A binder for this site on a Myxococcota ester cyclase faces a mixed chemical problem. Charged side chains of both signs, polar amides and exposed backbone lie beside small nonpolar surfaces, where loops meet helices and strands. Covering nonpolar atoms is generally favorable, but polar groups covered along with them lose their water and may need new partners. All structures and binding effects described here are computed, and none has been measured.

The target sequence is: MTPEENKAVLRRMFDESLNTQNYEIAAQFLTSDFVRHDVFKVFPDRSGQNGVKEYMSLLRAAIPDLRVDIVDILAEGDRVCVRYLGQGTHVGELLGRPGTGKPVRLEGVNVYRMVDGKIAETWQYMDGLGFLRLIGALPDLT

The starting binder is a nanobody (VHH) of 113 residues: QVQLQESGGGLVQAGGSLRLSCAASGNIFSDGFNGWYRQAPGKEREFVAAIFGDGSTYYADSVKGRFTISRDNAKNTVYLQMNSLKPEDTAVYYCASGRPKYWGQGTQVTVSS

A model of the two together, with the target as the first chain:
Amino acid sequence: MTPEENKAVLRRMFDESLNTQNYEIAAQFLTSDFVRHDVFKVFPDRSGQNGVKEYMSLLRAAIPDLRVDIVDILAEGDRVCVRYLGQGTHVGELLGRPGTGKPVRLEGVNVYRMVDGKIAETWQYMDGLGFLRLIGALPDLT
Amino acid sequence: QVQLQESGGGLVQAGGSLRLSCAASGNIFSDGFNGWYRQAPGKEREFVAAIFGDGSTYYADSVKGRFTISRDNAKNTVYLQMNSLKPEDTAVYYCASGRPKYWGQGTQVTVSS
Repeated sequence: MTPEENKAVLRRMFDESLNTQNYEIAAQFLTSDFVRHDVFKVFPDRSGQNGVKEYMSLLRAAIPDLRVDIVDILAEGDRVCVRYLGQGTHVGELLGRPGTGKPVRLEGVNVYRMVDGKIAETWQYMDGLGFLRLIGALPDLT
Repeated sequence: QVQLQESGGGLVQAGGSLRLSCAASGNIFSDGFNGWYRQAPGKEREFVAAIFGDGSTYYADSVKGRFTISRDNAKNTVYLQMNSLKPEDTAVYYCASGRPKYWGQGTQVTVSS
């Protein structure tokens, strides 16, 4: 698969899976031995496709109107890099914090390792500080 | 292209009930996000409720236990049953679809004390 073909796979995954918040569609984009890394450990770290299902279920319950846009997408070799912006309403419990009813943003960069047009491994670098501030989970620092 | 039209708003006494309807001109309610938002004068639009194609429902804390979102796929219509209404529920209610991408024109709900 060319870098351009790999980018097209990621665009389809965002459009068809993440923006429908449907794990069953997301699984079609993943290898059977898929591994996910939450590098900053913002959410409980879980391996495999079940970890994706748990993560997506958590986000859907907490931010049911979540929409995730690709801001930048780059590819070289078997790697794709996506800078993303997620936006929605903090409706449900998230990271032990009750819903605030306020707007939230999920921003960061994901790096994807591609094998035969599927995602084999993902490293998620989410801006946890910005996110925790928006949901009121950060202590007063001053 | 999807057009959404709300109906069922009006004036109601505190403690009363209303049922809002959102009719769609397309087959958009069978998949993905369908929801209700509201906007009081001088305030930002806020999330009220959502229903997904798998039947899962989600509610803002301020309406949980009082409001119920549902849909009728045969009529291509989403409903918001509002019970135990309070003056602070007074707002223009909008239905939305497609994450949300499509919005209705709104229906006024006024709850008198």

Numbering runs sequentially along each chain, without an antibody scheme. At the start, the binder's aromatic residues gather around target Pro64. Phe33 in CDR1 also contacts target Asp65, and framework Phe47 reaches target Thr89 and Val91. In CDR2, Phe52 and Tyr58 both span target Pro64 and Arg60, with the tyrosine also covering target Ala61. Binder Asp54 forms a salt bridge with target Arg60, and framework Tyr37 hydrogen-bonds to target Asp65. From CDR3, Arg99 hydrogen-bonds to the target backbone at Leu18, Asn19 and Leu66. Each step is compared with the working design, meaning the best sequence up to that point.

Against the target, the variant with F29D and P100Q is predicted to perform better than the starting design. Binder Pro100, in CDR3, only grazes target Asp65, whereas glutamine rests against that residue and hydrogen-bonds to its backbone. Neighboring binder Arg99 gains a backbone hydrogen bond to target Thr20 and contact with Asp65 and Leu66, while giving up its packing against Asn19. Position 29, in CDR1, has no lasting target contact before or after. Glutamine offers hydrogen-bond donors that proline lacks, which may explain the gain, but the mutations are not tested separately. Both enter the working design.

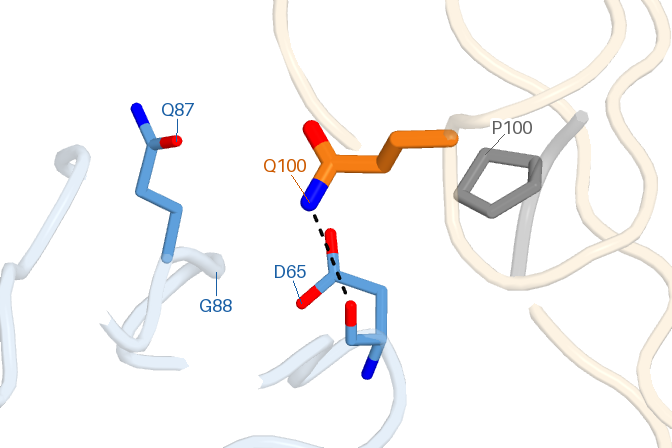
The P100Q mutation, with the old side chain in gray, the new one in orange, and target Asp65, Gln87 and Gly88 in blue. In every panel, a dashed line is a polar contact in that particular model; the description keeps to bonds found in a majority of the models.

On the matter of D54N, predicted binding suffers. This CDR2 aspartate pairs with target Arg60, and asparagine only brushes the arginine. Because the two side chains are almost the same size, the loss most likely comes from removing the negative charge. The working design keeps Asp54.

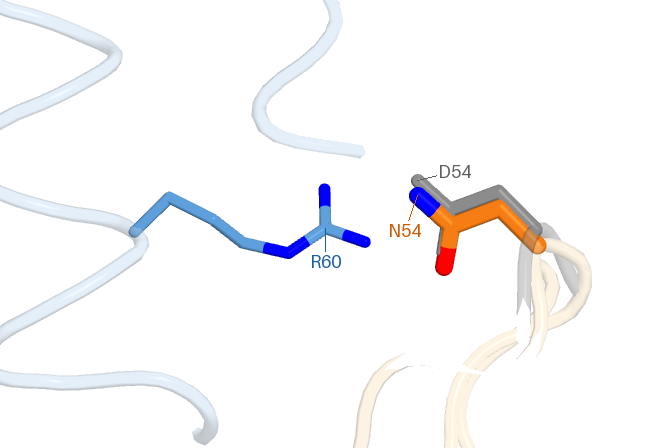
The D54N mutation beside target Arg60.

With the working design as the baseline, D31S together with Q100R leaves computed affinity about where it is. In CDR1, serine contacts target Thr20 just as aspartate does. At binder position 100, arginine exchanges the hydrogen bond to the backbone of target Asp65 for a salt bridge with its side chain, while binder Arg99 loses its packing against target Leu66 and Arg67. These changes may offset one another, so a new charge pair is no guarantee of progress. Neither mutation is kept.

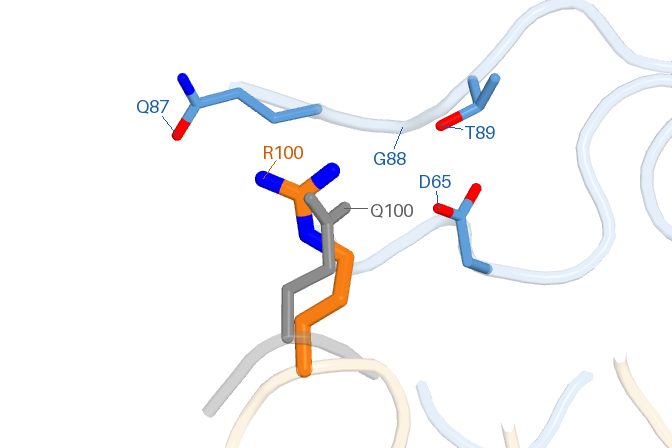
The Q100R mutation with target Asp65, Gln87, Gly88 and Thr89.

The sequence containing K101E is expected to bind the target about as tightly as the working design. Binder Lys101, in CDR3, lies against target Arg67, placing like charges close together. Glutamate could in principle turn repulsion into attraction, but it makes no stable target contact. The binder also adopts a different pose, which makes the local effect hard to read. Lys101 stays.

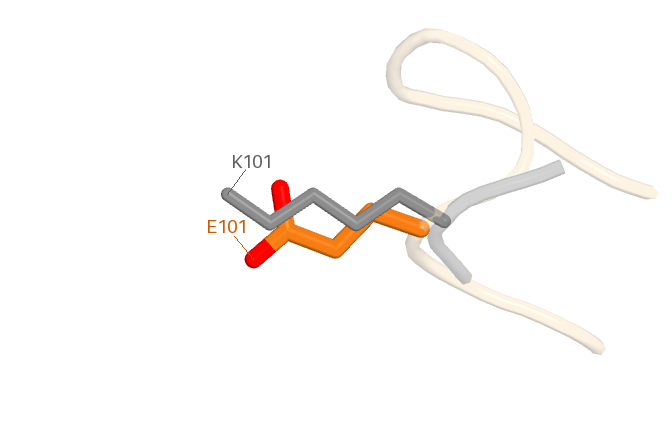
The K101E mutation, with the old binder laid onto the new pose and no target residue near enough to draw.

Against the target, the D54E variant is modelled as performing on par with the working design. Glutamate is longer by a methylene group and still forms the salt bridge with target Arg60. Read alongside D54N, this step suggests that charge matters more here than exact reach. The working design is unchanged.

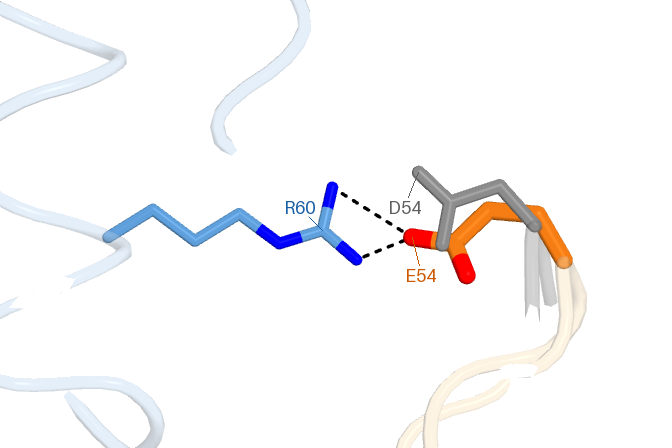
The D54E mutation beside target Arg60.

As for F52Y, predicted binding is essentially unaffected. The CDR2 ring still lies against target Arg60 and Pro64, and tyrosine adds a hydrogen bond to the Pro64 backbone. A hydroxyl has to shed water to enter an interface, and the new bond may only repay that cost. Binder Phe52 is retained.

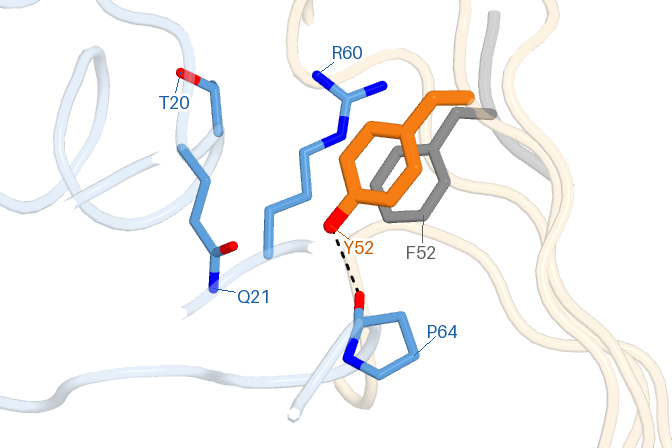
The F52Y mutation with target Thr20, Gln21, Arg60 and Pro64.

Relative to the working design, D31Y with F52W lowers computed affinity for the target. Binder Asp31 rests against target Thr20, while the larger tyrosine only skims Asn19 and Thr20. Tryptophan at binder position 52 keeps the contacts with target Arg60 and Pro64 and adds a hydrogen bond to the Pro64 backbone. The charge of binder Lys101 also no longer sits close to target Arg67. Poorer contact at 31 or extra bulk at 52 could outweigh these apparent benefits, but this step cannot distinguish them. Both mutations are dropped.

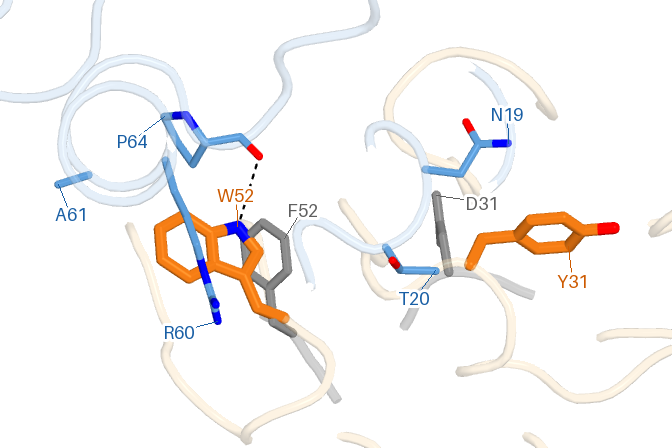
The F52W and D31Y mutations with target Asn19, Thr20, Arg60, Ala61 and Pro64.

The sequence containing R99Y and K101Y is predicted to bind the target far more loosely. In the working design, Arg99 hydrogen-bonds to the backbone of target Thr20 and Leu66 and also contacts Gln21, Asp65 and Arg67, while binder Lys101 leans on that same target arginine. With both CDR3 residues changed to tyrosine, the binder cannot be placed reliably, so there are no new contacts to interpret. Neither mutation goes forward.

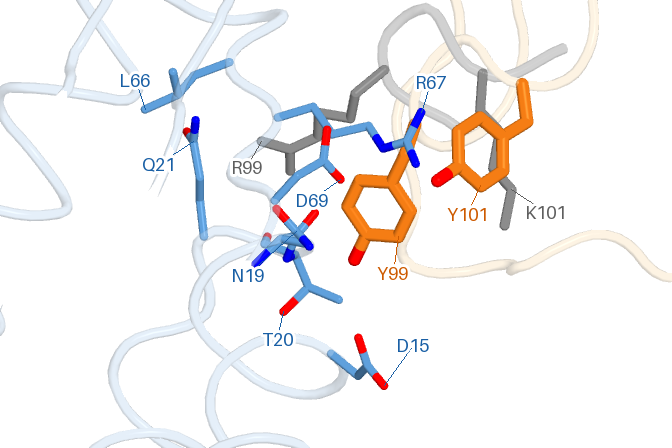
The R99Y and K101Y variant laid onto the earlier design's pose, with target Asp15, Asn19, Thr20, Gln21, Leu66, Arg67 and Asp69.

Against the target, the variant with R99Y alone is predicted to perform far worse than the working design. Tyrosine hydrogen-bonds to the backbone of target Asn19 and Thr20 and retains much of the arginine's packing, but loses both the hydrogen bond and the packing at target Leu66. A broad, rigid ring may fit poorly between these two stretches of the target, although the contacts do not fully explain so large a drop. This mutation is enough to cause a major loss without K101Y, and it is set aside.

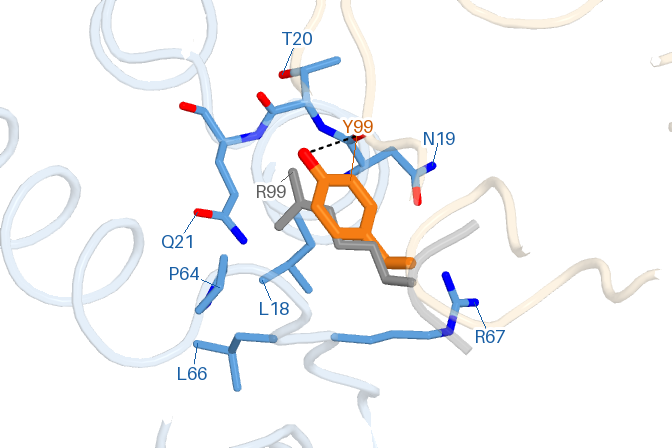
The R99Y mutation with target Leu18, Asn19, Thr20, Gln21, Pro64, Leu66 and Arg67.

In the case of Y58W, modelled binding suffers. Tryptophan at this CDR2 position covers target Arg60, Ala61 and Pro64, as tyrosine does. Hydrogen bonds even appear from binder Ser56 to target Arg60 and from binder Arg99 to target Gln21. The contacts therefore do not account for the loss, though the larger ring may sit less comfortably. The working design keeps Tyr58.

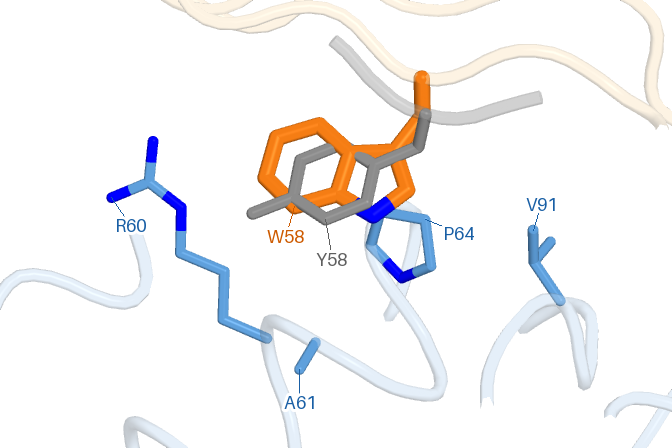
The Y58W mutation with target Arg60, Ala61, Pro64 and Val91.

With the working design as the baseline, F33H plus T57A raises predicted affinity for the target. In CDR1, histidine preserves the phenylalanine's contact with target Asp65 and adds a hydrogen bond to the backbone of Pro64. Target Gln21 gains packing from binder Phe52 and a hydrogen bond from binder Arg99. In exchange, target Asp65 loses packing from binder Tyr37 and Gln100, along with the latter's hydrogen bond to its backbone. A smaller, polar ring plausibly suits a spot beside a carboxylate and exposed backbone. Position 57, in CDR2, makes no consistent target contact with either side chain, but an indirect contribution cannot be excluded. Both mutations join the working design.

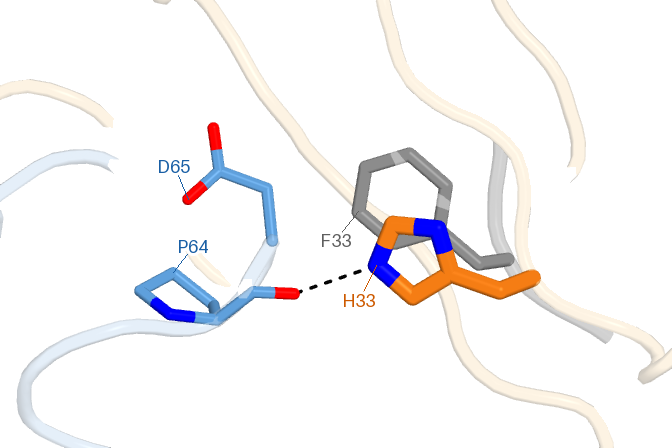
The F33H mutation with target Pro64 and Asp65.

The sequence containing Y58V and G98A is expected to bind the target much more loosely. Valine at binder position 58 still touches target Pro64 but no longer reaches Arg60 or Ala61, and a hydrogen bond from binder Ser56 to target Arg60 does not rescue the variant. In CDR3, residue 98 only grazes target Arg67 as either glycine or alanine. Lost aromatic coverage is a likely contributor, though replacing glycine may also restrict the shape of the loop. Neither mutation is adopted.

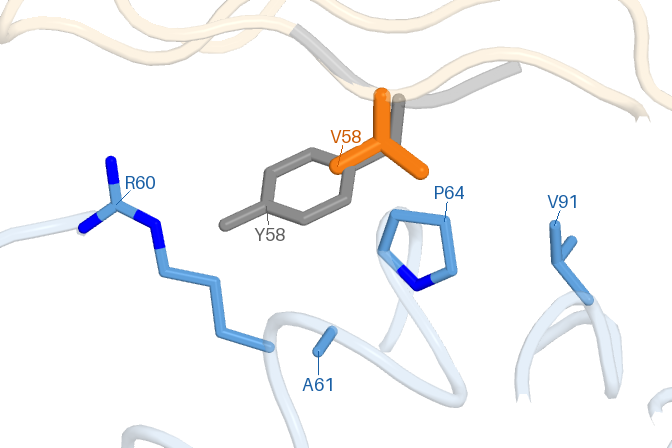
The Y58V mutation with target Arg60, Ala61, Pro64 and Val91.

Against the target, the R99P variant is computed to perform better than the working design. Proline gives up the arginine's hydrogen bonds to target Gln21 and to the backbone of Asn19, Thr20 and Leu66, yet still nestles against Asn19, Asp65, Leu66 and Arg67. Binder Tyr37 regains its packing against target Asp65, and binder Ala50 now meets target Pro64. Binder Gln100 shifts its hydrogen bond from the side chain of target Asp65 to the backbone. Proline may hold CDR3 in a suitable shape while avoiding the cost of immobilizing and dehydrating a long, charged side chain. R99P is carried forward.

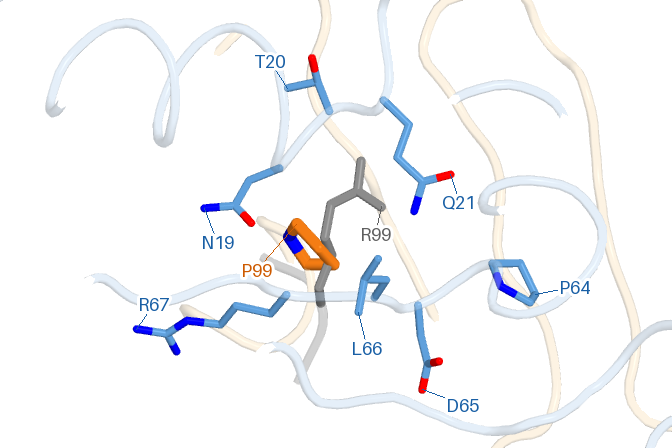
The R99P mutation with target Asn19, Thr20, Gln21, Pro64, Asp65, Leu66 and Arg67.

On the matter of P99I, predicted binding weakens. Isoleucine reaches target Thr20 and Gln21 but loses Leu66. Packing also disappears between binder His33 and target Asp65, binder Ala50 and target Pro64, and binder Gln100 and target Arg67. Nonpolar character alone thus seems insufficient, and proline's compact shape or backbone constraint may help the surrounding residues settle. The working design keeps Pro99.

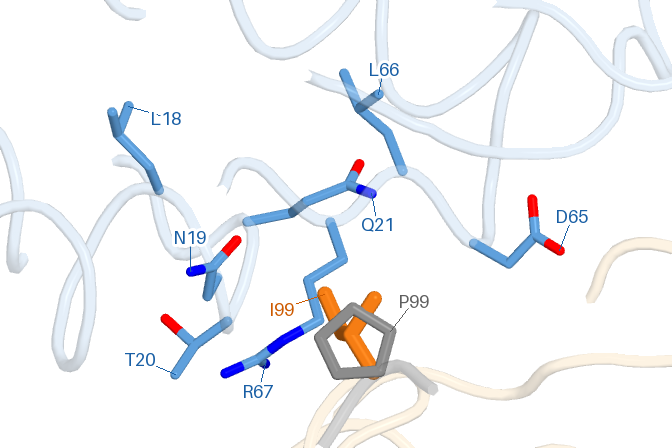
The P99I mutation with target Leu18, Asn19, Thr20, Gln21, Asp65, Leu66 and Arg67.

Compared with the working design, D31Q with Y58T lowers modelled affinity for the target. Binder Asp31 by now makes only glancing contact with target Thr20, Asn22 and Ile25, and glutamine keeps no steady hold at all. Threonine at binder position 58, like valine, retains target Pro64 but loses Arg60 and Ala61. Binder Ser56 again hydrogen-bonds to target Arg60, while binder Ala50 and Pro99 lose their packing against target Pro64 and Leu66, respectively. The short side chain at 58 is the likelier cause, though it is not isolated here. Both mutations are discarded.

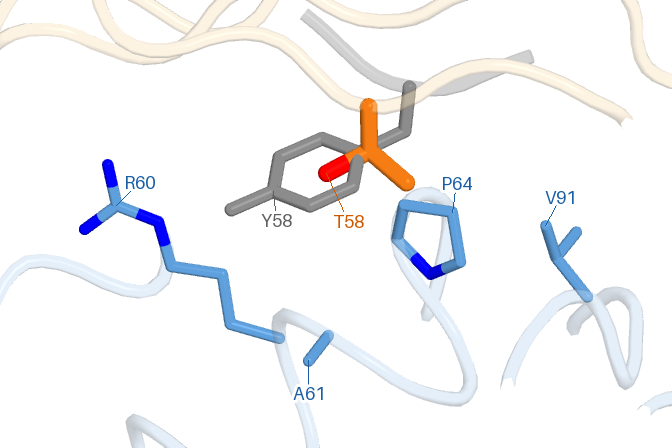
The Y58T mutation with target Arg60, Ala61, Pro64 and Val91.

The best design overall carries F29D, F33H, T57A, R99P and P100Q. It is predicted to bind far better than the starting nanobody, and its interface is modelled with confidence.

Its sequence is: QVQLQESGGGLVQAGGSLRLSCAASGNIDSDGHNGWYRQAPGKEREFVAAIFGDGSAYYADSVKGRFTISRDNAKNTVYLQMNSLKPEDTAVYYCASGPQKYWGQGTQVTVSS

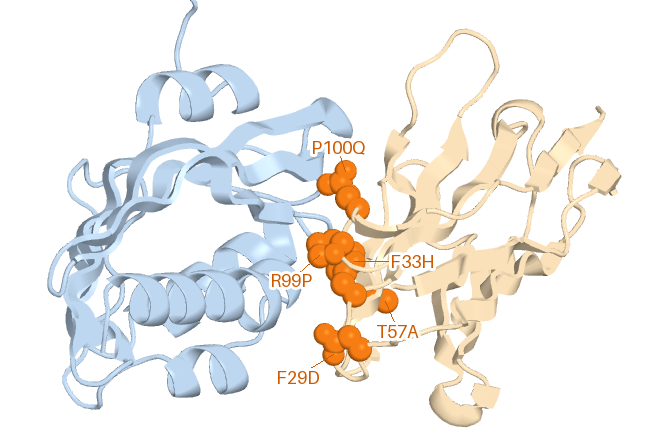
The whole final complex, with the target in pale blue, the binder in pale orange, and side chains that differ from the start as orange spheres.

The predictions favor a binder that surrounds target Pro64 with nonpolar surface and offers polar partners to Asp65 and the nearby backbone. Binder Phe47, Ala50, Phe52 and Tyr58 provide the cover, while His33, Tyr37 and Gln100 provide hydrogen bonds, with Gln100 also reaching the backbone of target Gln87. His33 and Gln100 each arrive with a second mutation, so their individual value remains an inference. Binder position 52 accepts phenylalanine or tyrosine, and position 58 does best with tyrosine among the residues tried. Position 54 calls for a negative charge opposite target Arg60, from either aspartate or glutamate. At position 99 the preference is for compact, rigid proline lying against target Asn19 and Asp65 through Arg67.

The predictions argue against neutralizing binder position 54, placing tyrosine or isoleucine at 99, or enlarging 58 to tryptophan. On the weaker evidence of paired mutations, they also disfavor short, branched residues at 58 and added bulk at 31 and 52 together. Reversing the charge at 101 brings no computed benefit, and extra hydrogen bonds alone are a poor guide, since the modelled interface appears to depend more on how well the binder fits along target Pro64, Asp65 and Leu66.